# An antibody Fv against a Leotiomyceta oxidoreductase

The target is an oxidoreductase from Leotiomyceta, possibly a single domain of it: MSLPYQKVLLVGATSGIGAALADKLVENGTFVIAAGRRKENLDQFVAKHGNTKAAAAVVDILRLESIPEFAASIIKEHPDLDCVFLNAGV

The starting Fv, with heavy (H:) and light (L:) chains each numbered sequentially and target residues left unprefixed: VH: EVKLEESGGGLVQPGGSMKLSCVASGITLSDYDNSWVRQSPEKGLEWVAEISNAGADSATHYAASVKGRFTISRDDSKSSVYLQMNNLRPEDTGIYYCTTENYDYTLETYWGQGTSLTVSS VL: DIVLTQSPASLAVSLGQRATISCRASESEIENLFNFINWFQQRPGQPPKLLIYAGDILESGVPARFSGSGSGTDFSLNIHPMEEDDTAMYFCQQDYSLPFTFGGGTKLEIK

Folding the sequences together gives this model.
């Protein structure tokens, strides 16, 4: 299987489908920045996979107007970011 | 209708043990972060322990004041969350609430009615 | 730990007037805690009931006379107009990081 992305930001990664996707991406060799509201759940994700394969960022995705500034801060910290996944909760 | 119902509180001497139970209906507990929150006149509302949702591997966390003495657990087959409390102290006295939270889309939160614990010599 | 300080401890407000309850947070690793501030109402003999989450989003079934505002480390719950049913204890809470912490509470009553 080819892995089209090397480093991704996954928003909505603290439970359910988003958490499962984050795990699968890391297992397939993608560096995942897991983002969501629950800090401890994100920290568990990083502890499980290690900080060479995963990172965490706390954000409240219910505040859509804050996402551009949040994404800019992630790009500054991770200039090699090549994909953003937004887990739609509808 | 979602319902959380706590039980197991009562009177216990310092140094004793007690196990609280919380039975949920209308939800699947492992989709939520599950917590115990206690309330006393002296300390107000105080978060005590959490077991995370299954997507976060059911990780456990404890307030510093109870770490090493209390154990939170979840049994999905019984739709229940438990708090095993050992080496109880007078300052553990209060009303213990079972709570659940899910933050994925909106804040979906539920609180039980509480069960009373008194630790007194 | 993030310490939340509520003021006033007790407040009496005439029917139809505005009640304002303040919540101030200690320093945290983020500068603006607003999106992580929740407000609870507690009537005697009942568990706390969520009124407002994420700073200013009303919980389902909560009337529009309740509102949340603030930024940084300073937050407010406003009740306008004050109604008889609003007599209760009110607590702010942060859910940014464990331990989740609560303010000390504000007793609100009719003047």
């Amino acid at each position: 299987m080819s892995l089209p992305y090397q480093k991704v930001l996954l928003v909505g990664a603290t439970s359910g489908i988003g958490a499962a996707l984050a795990d699968k991406l890391v297992e397939n060799g993608t560096f995942v920045i897991a983002a969501g509201r629950r800090k401890e759940n994100l920290d568990q994700f990083v502890a499980k996979h290690g900080n060479t394969k995963a990172a965490a960022a706390v954000v409240d995705i219910l505040r859509l107007e804050s996402i551009p500034e949040f994404a800019a801060s992630i790009i500054k910290e991770h200039p090699d970011l090549d994909c953003v996944f937004l887990n739609a909760g509808v | 209708e979602v319902k959380l119902e706590e039980s197991g509180g009562g009177l216990v001497q310092p140094g004793g043990s007690m196990k609280l139970s919380c039975v949920a209906s209308g939800i699947t507990l492992s989709d939520y972060d599950n917590s115990w929150v206690r309330q006393s006149p002296e300390k107000g509302l105080e978060w005590v322990a959490e077991i995370s949702n299954a997507g976060a591997d059911s990780a456990t966390h404890y307030a510093a004041s109870v770490k090493g003495r209390f154990t939170i657990s979840r049994d999905d087959s019984k739709s229940s969350v438990y708090l095993q409390m050992n080496n109880l102290r007078p300052e553990d006295t209060g009303i213990y609430y079972c709570t659940t939270e899910n933050y994925d889309y909106t804040l979906e939160t539920y609180w039980g009615q509480g069960t009373s614990l008194t630790v007194s010599s | 730990d993030i310490v939340l300080t509520q003021s006033p401890a007790s407040l009496a407000v005439s029917l139809g007037q505005r009640a304002t309850i303040s919540c101030r947070a200690s320093e945290s690793e983020i500068e603006n805690l607003f999106n992580f501030i929740n407000w609870f109402q507690q009537r005697p003999g009942q568990p706390p009931k969520l009124l407002i989450y994420a700073g200013d989003i009303l919980e389902s079934g909560v009337p529009a006379r309740f509102s949340g505002s603030g930024s940084g480390t300073d937050f407010s719950l406003n009740i306008h107009p004050m109604e008889e049913d609003d007599t209760a204890m009110y607590f702010c809470q942060q859910d940014y990081s464990l331990p989740f912490t609560f303010g000390g509470g504000t007793k609100l009553e009719i003047k």

All structures here are predicted, and every statement about binding comes from computation on their interfaces, not from measurement.

## The edges at K48 and R63

The first mutant carries H:D57->E. In the starting design, our initial reference, this CDR-H2 aspartate lies against Q44 and K48, hydrogen-bonding to the former and forming a salt bridge with the latter. The substitution is predicted to weaken binding. Glutamate keeps the salt bridge but loses the hydrogen bond and comes close to D23, so its extra length probably carries the charge into less welcoming surroundings.

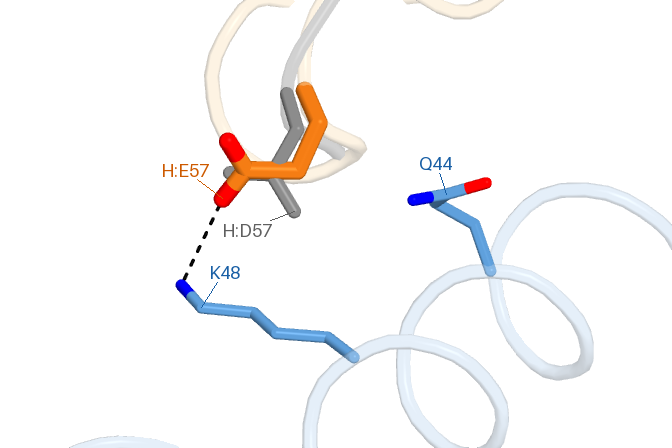
H:D57->E beside Q44 and K48, with the old side chain in gray, the new one in orange and target residues in blue. These views use one predicted model apiece and draw its polar contacts as dashes; a bond that most other predictions lack is treated as absent in the text.

In CDR-L2, L:I57->F replaces an isoleucine that only grazes R63. Predicted affinity is higher, and this mutant becomes the reference. The ring rests against L62 and R63, plausibly because its broad face covers nonpolar surface that isoleucine cannot reach. Elsewhere, L:F34 meets R63, L:Y96 meets K39 and H:D104 hydrogen-bonds to T14.

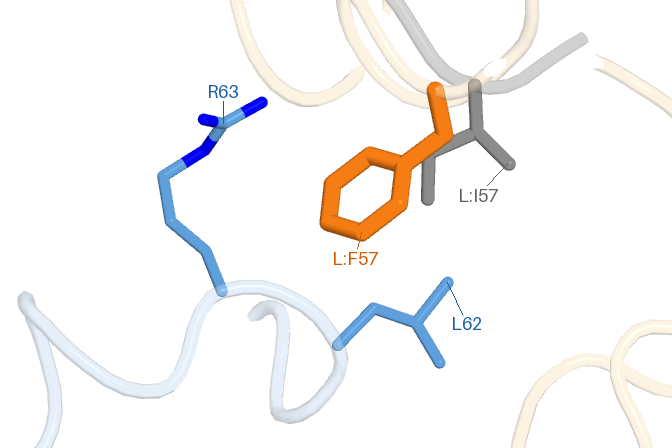
L:I57->F with target residues L62 and R63.

L:N35->W changes a CDR-L1 asparagine that touches D60 and R63, hydrogen-bonds to R63 and uses its backbone to bond with R37. The mutant scores below the reference. Tryptophan retains the backbone bond and touches R63 and S66, but the D60 contact and the hydrogen bond to R63 disappear, as does the contact between L:F34 and R63. Bulk seems a poor substitute for a well-placed amide.

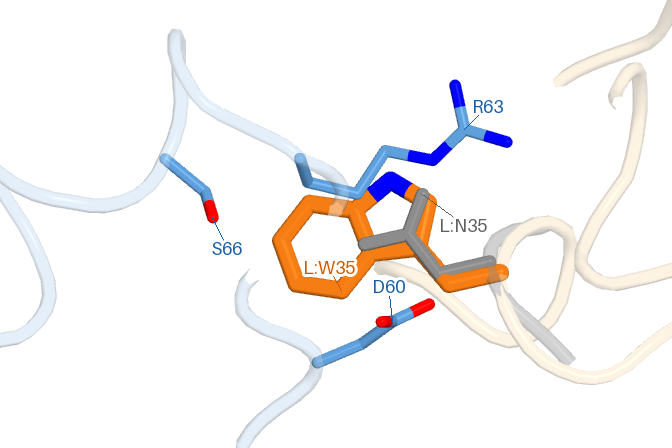
L:N35->W with D60, R63 and S66.

## The loops facing N41 and D60

H:A56 sits against N41 in CDR-H2, and H:A56->P puts a proline there. This is predicted to be severely damaging. The mutant cannot be placed reliably on the target, so there are no new contacts to interpret. Proline restricts the backbone and lacks an amide hydrogen, which may be incompatible with this loop's shape.

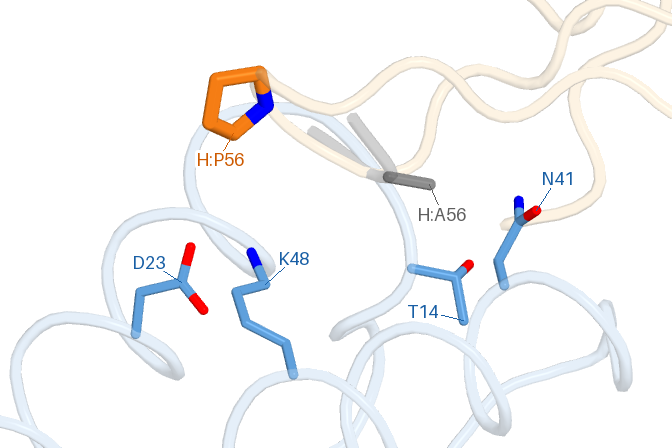
H:A56->P, laid onto the reference pose, with T14, D23, N41 and K48.

The next mutant combines H:G55->Y and L:N35->Q. The glycine just brushes A19 and K48, while the asparagine engages R37, D60 and R63 as before. Together they are expected to give a weaker binder. Tyrosine reaches S15, G16 and A19, and glutamine keeps the asparagine's contacts except the hydrogen bond to R63. Tryptophan lost that bond too, suggesting that it matters, although the glycine substitution could also be responsible here.

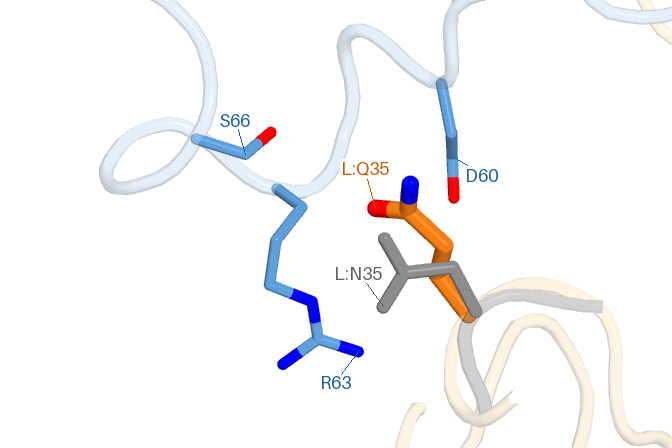
L:N35->Q with D60, R63 and S66.

H:D33->S is paired with H:A56->Q. The CDR-H1 aspartate forms a salt bridge with R38 and a hydrogen bond to N41, the residue that the alanine also touches. Predicted affinity is far lower. Serine hardly reaches R38, while glutamine touches N41 and hydrogen-bonds to the T14 backbone and, through its own backbone, to Q44. Meanwhile, H:N53 loses its bond to T14, H:D57 its bond to Q44, and H:H61 its contact with E40. The missing charge and a crowded CDR-H2 are both plausible causes, and this mutant cannot separate them.

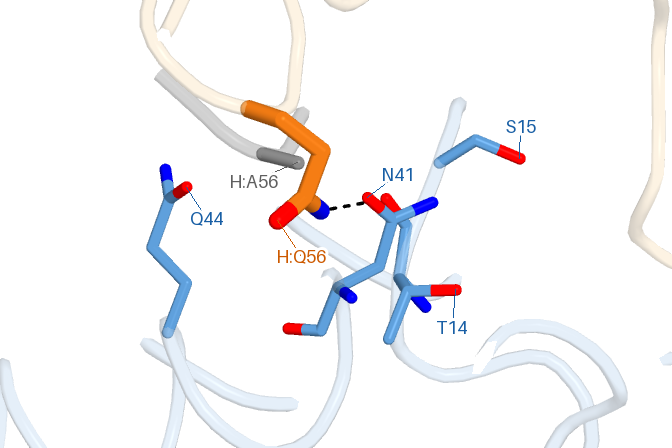
H:A56->Q with T14, S15, N41 and Q44.

On the light chain, L:F34->G and L:A54->K alter two neighbors of R63: the phenylalanine leans on it, and the alanine's backbone hydrogen-bonds to it. The pair scores below the reference. Glycine makes no lasting contact. Lysine keeps the backbone bond and forms a salt bridge with D60, but also approaches the positive R37. Repulsion, the missing ring or both may outweigh the new bridge.

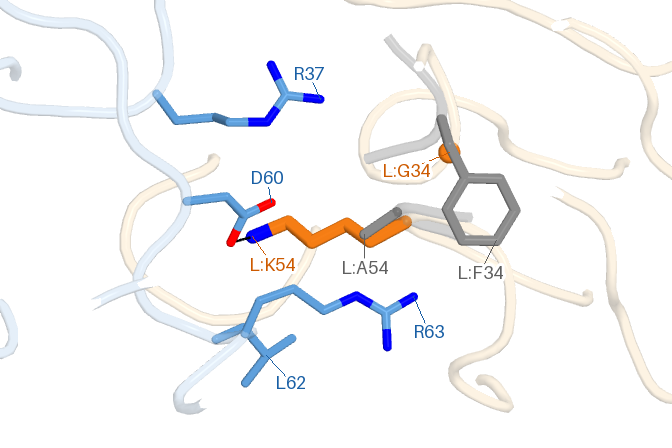
L:A54->K and L:F34->G with R37, D60, L62 and R63.

## Around T14, S15 and L62

In CDR-H3, H:Y103->D replaces a tyrosine lying against R37. The substitution is predicted to be advantageous and is carried into the new reference. Aspartate hydrogen-bonds to T14, S15 and N41 and touches R38, although H:D104 gives up its bond to T14 and L:F34 its contact with R63. A compact carboxylate probably suits this cluster of hydrogen-bond donors, with arginines nearby, better than a large ring does.

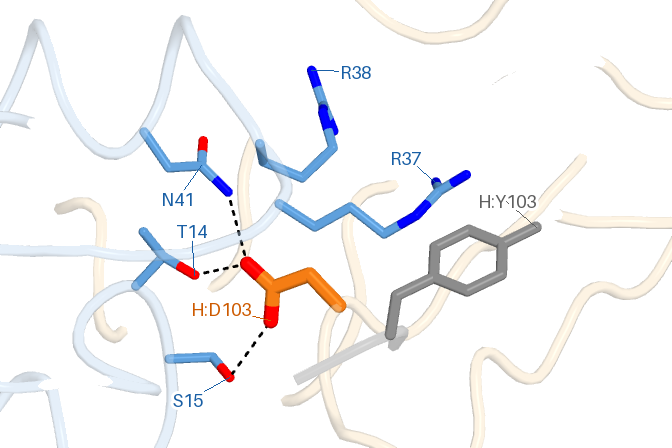
H:Y103->D with T14, S15, R37, R38 and N41.

H:N53->D puts a carboxylate close by, in place of an asparagine that touches S15 and hydrogen-bonds to the T14 backbone. The mutant is expected to be a much weaker binder. It keeps the S15 contact but loses the hydrogen bond. Asparagine can donate to a backbone carbonyl and aspartate cannot, which is a likely explanation; another negative charge near H:D103 may add to the cost.

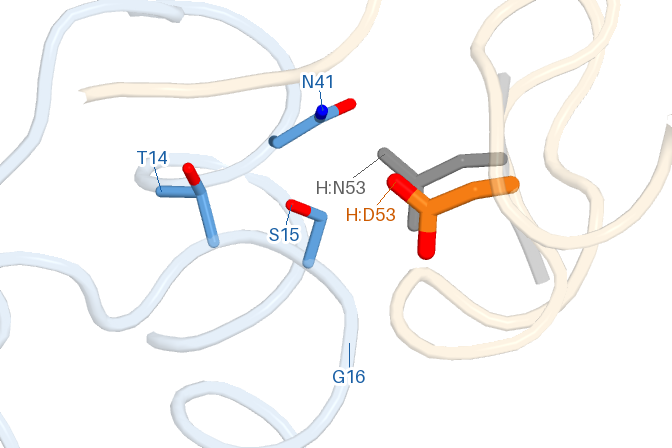
H:N53->D with T14, S15, G16 and N41.

L:F57->I restores the original residue where the ring now covers L62 and R63. The mutant scores below the reference. Isoleucine only skims L62, and CDR-H3 shifts, with H:D103 losing its bonds to T14 and S15 and meeting R37 instead of R38. This supports the earlier inference that the ring fits better and hints that it helps steady the whole pose.

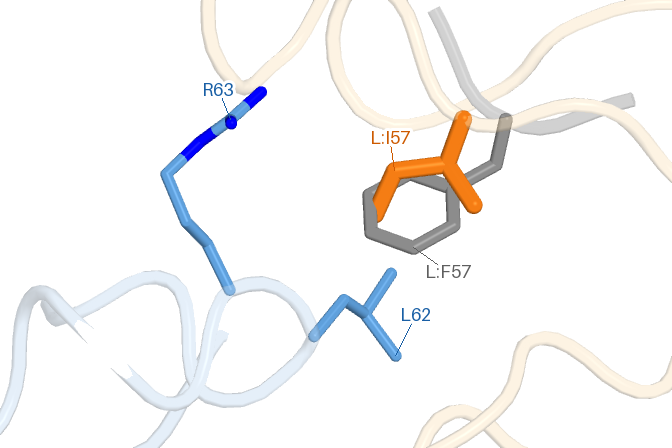
L:F57->I with L62 and R63.

## CDR-L3 at E40 and R38

L:L98 rests against E40 and hydrogen-bonds to it through its backbone. With L:L98->F, predicted affinity is lower. Phenylalanine preserves both interactions, while elsewhere H:D33 gains contact with R38 and L:F57 loses touch with L62. The local contacts do not explain the decline.

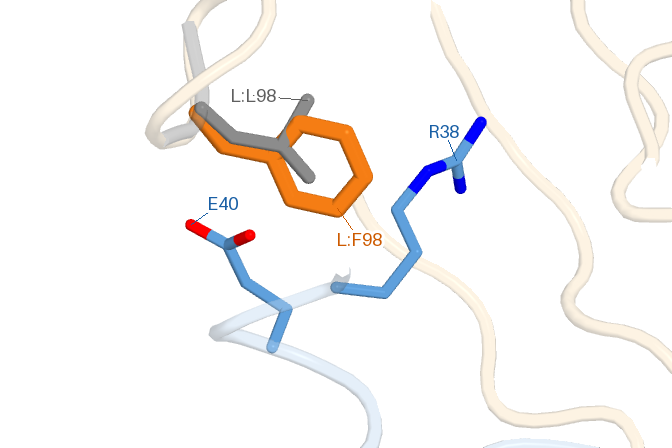
L:L98->F with R38 and E40.

L:L98->H tries a polar ring in place of the same leucine beside E40. It is predicted to weaken binding. Histidine keeps the backbone bond and adds a side-chain hydrogen bond to E40, but the pose changes: H:Y105 moves against G36 and R37, H:D33 and H:E50 lose their salt bridges with R38, and H:D33 releases N41. Those losses may outweigh the local gain. Neither ring seems to fit here as well as leucine.

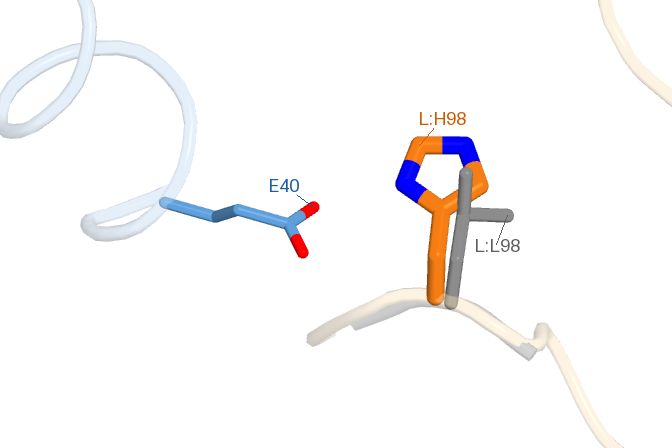
L:L98->H beside E40, with the reference binder laid onto the mutant's pose.

H:D103->Y and L:F100->L come together. Both old residues touch R38, and the aspartate also bonds to T14, S15 and N41. The combination is predicted to be strongly damaging. Tyrosine lies against R37 and R38 without those hydrogen bonds, and leucine has no stable target contact. H:D104 picks up bonds to T14 and S15, while H:D57 loses its bond to Q44. The earlier single substitution already favored aspartate at H:103; removing the ring from R38 may add to the penalty, but that change is not tested alone.

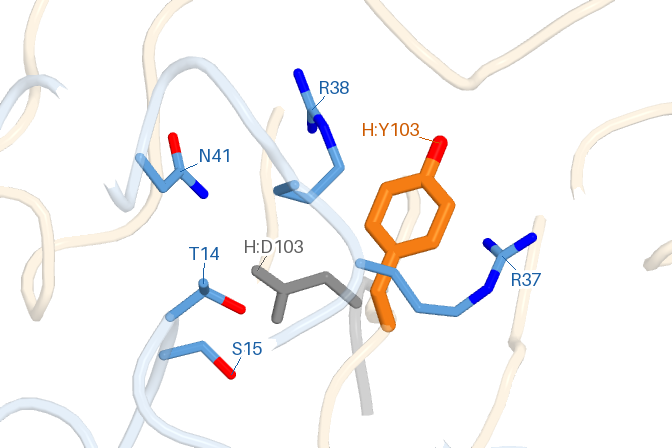
H:D103->Y with T14, S15, R37, R38 and N41.

## The flanks of H:D103 and the Q44 contact

H:Y105->F removes the hydroxyl from a tyrosine that touches I61, N87, A88 and G89 and hydrogen-bonds to the backbone of N87 and A88. The substitution is predicted to be tolerated, with essentially no change, and the reference keeps tyrosine. Phenylalanine makes neither bond but nestles against V11, I61, N87 and A88. Either the hydroxyl contributes little or the new nonpolar contact compensates.

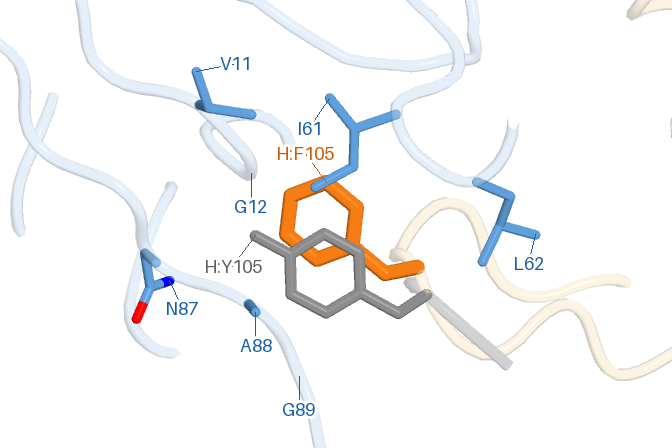
H:Y105->F with V11, G12, I61, L62, N87, A88 and G89.

H:A59->V and H:N102->Y enlarge two residues that make only glancing contact, with Q44 and S15 respectively. The pair is predicted to strengthen binding, and both substitutions are kept. Valine settles against Q44, and tyrosine reaches R37 and L62. Each plausibly fills unused space, though neither can be credited separately.

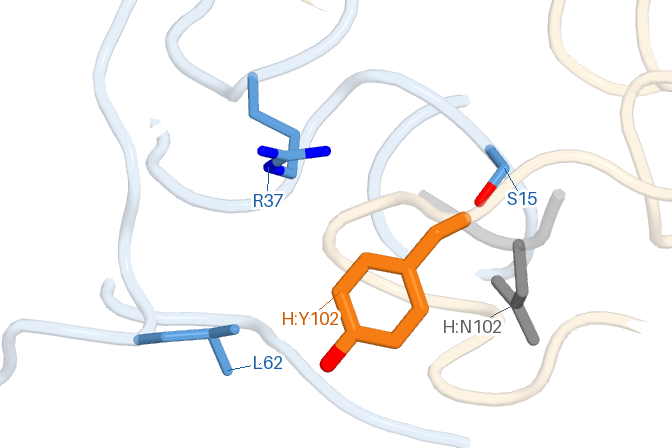
H:N102->Y with S15, R37 and L62.

## The whole interface

The best design overall carries L:I57->F, H:Y103->D, H:A59->V and H:N102->Y. Its interface is modelled with confidence, and its predicted affinity is far higher than that of the starting Fv.

Its sequence is: VH: EVKLEESGGGLVQPGGSMKLSCVASGITLSDYDNSWVRQSPEKGLEWVAEISNAGADSVTHYAASVKGRFTISRDDSKSSVYLQMNNLRPEDTGIYYCTTEYDDYTLETYWGQGTSLTVSS VL: DIVLTQSPASLAVSLGQRATISCRASESEIENLFNFINWFQQRPGQPPKLLIYAGDFLESGVPARFSGSGSGTDFSLNIHPMEEDDTAMYFCQQDYSLPFTFGGGTKLEIK

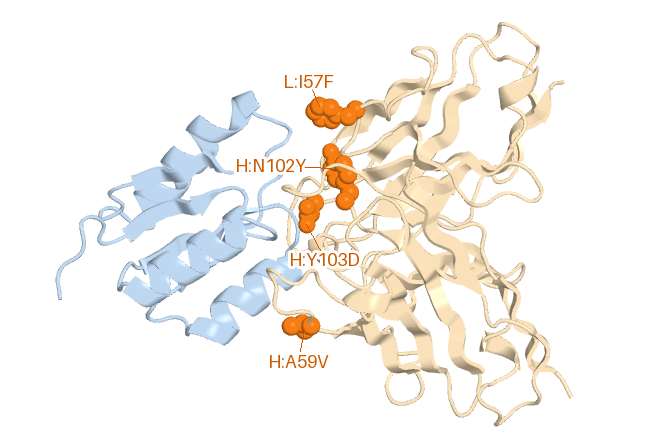
The final complex, with the target in pale blue, the binder in pale orange and side chains that differ from the start as orange spheres.

The predictions favor a binder that surrounds the target's arginines with acids and aromatic rings. R38 pairs with H:D33, H:E50 and H:E101 and touches L:F100. R37 pairs with L:D95 and meets L:F36 and H:Y102, while R63 pairs with L:D56 and meets L:F34. Nearby L62 favors an aromatic side chain at L:57.

The polar sites favor precise lengths and hydrogen-bonding roles: aspartate at H:103 beside S15, asparagine at H:53 for the T14 backbone, asparagine at L:35 for R63, and aspartate at H:57 for Q44 and K48. Alanine at H:56 and leucine at L:98 remain the preferred residues, and H:105 accepts tyrosine or phenylalanine.

The predictions argue most strongly against proline at H:56 and aspartate at H:53, and also against rings at L:98. Paired substitutions suggest caution about removing R38's partners or placing a positive charge near R37. Extra bulk looks most promising where a residue only just reaches the target, provided the existing hydrogen bonds and salt bridges survive.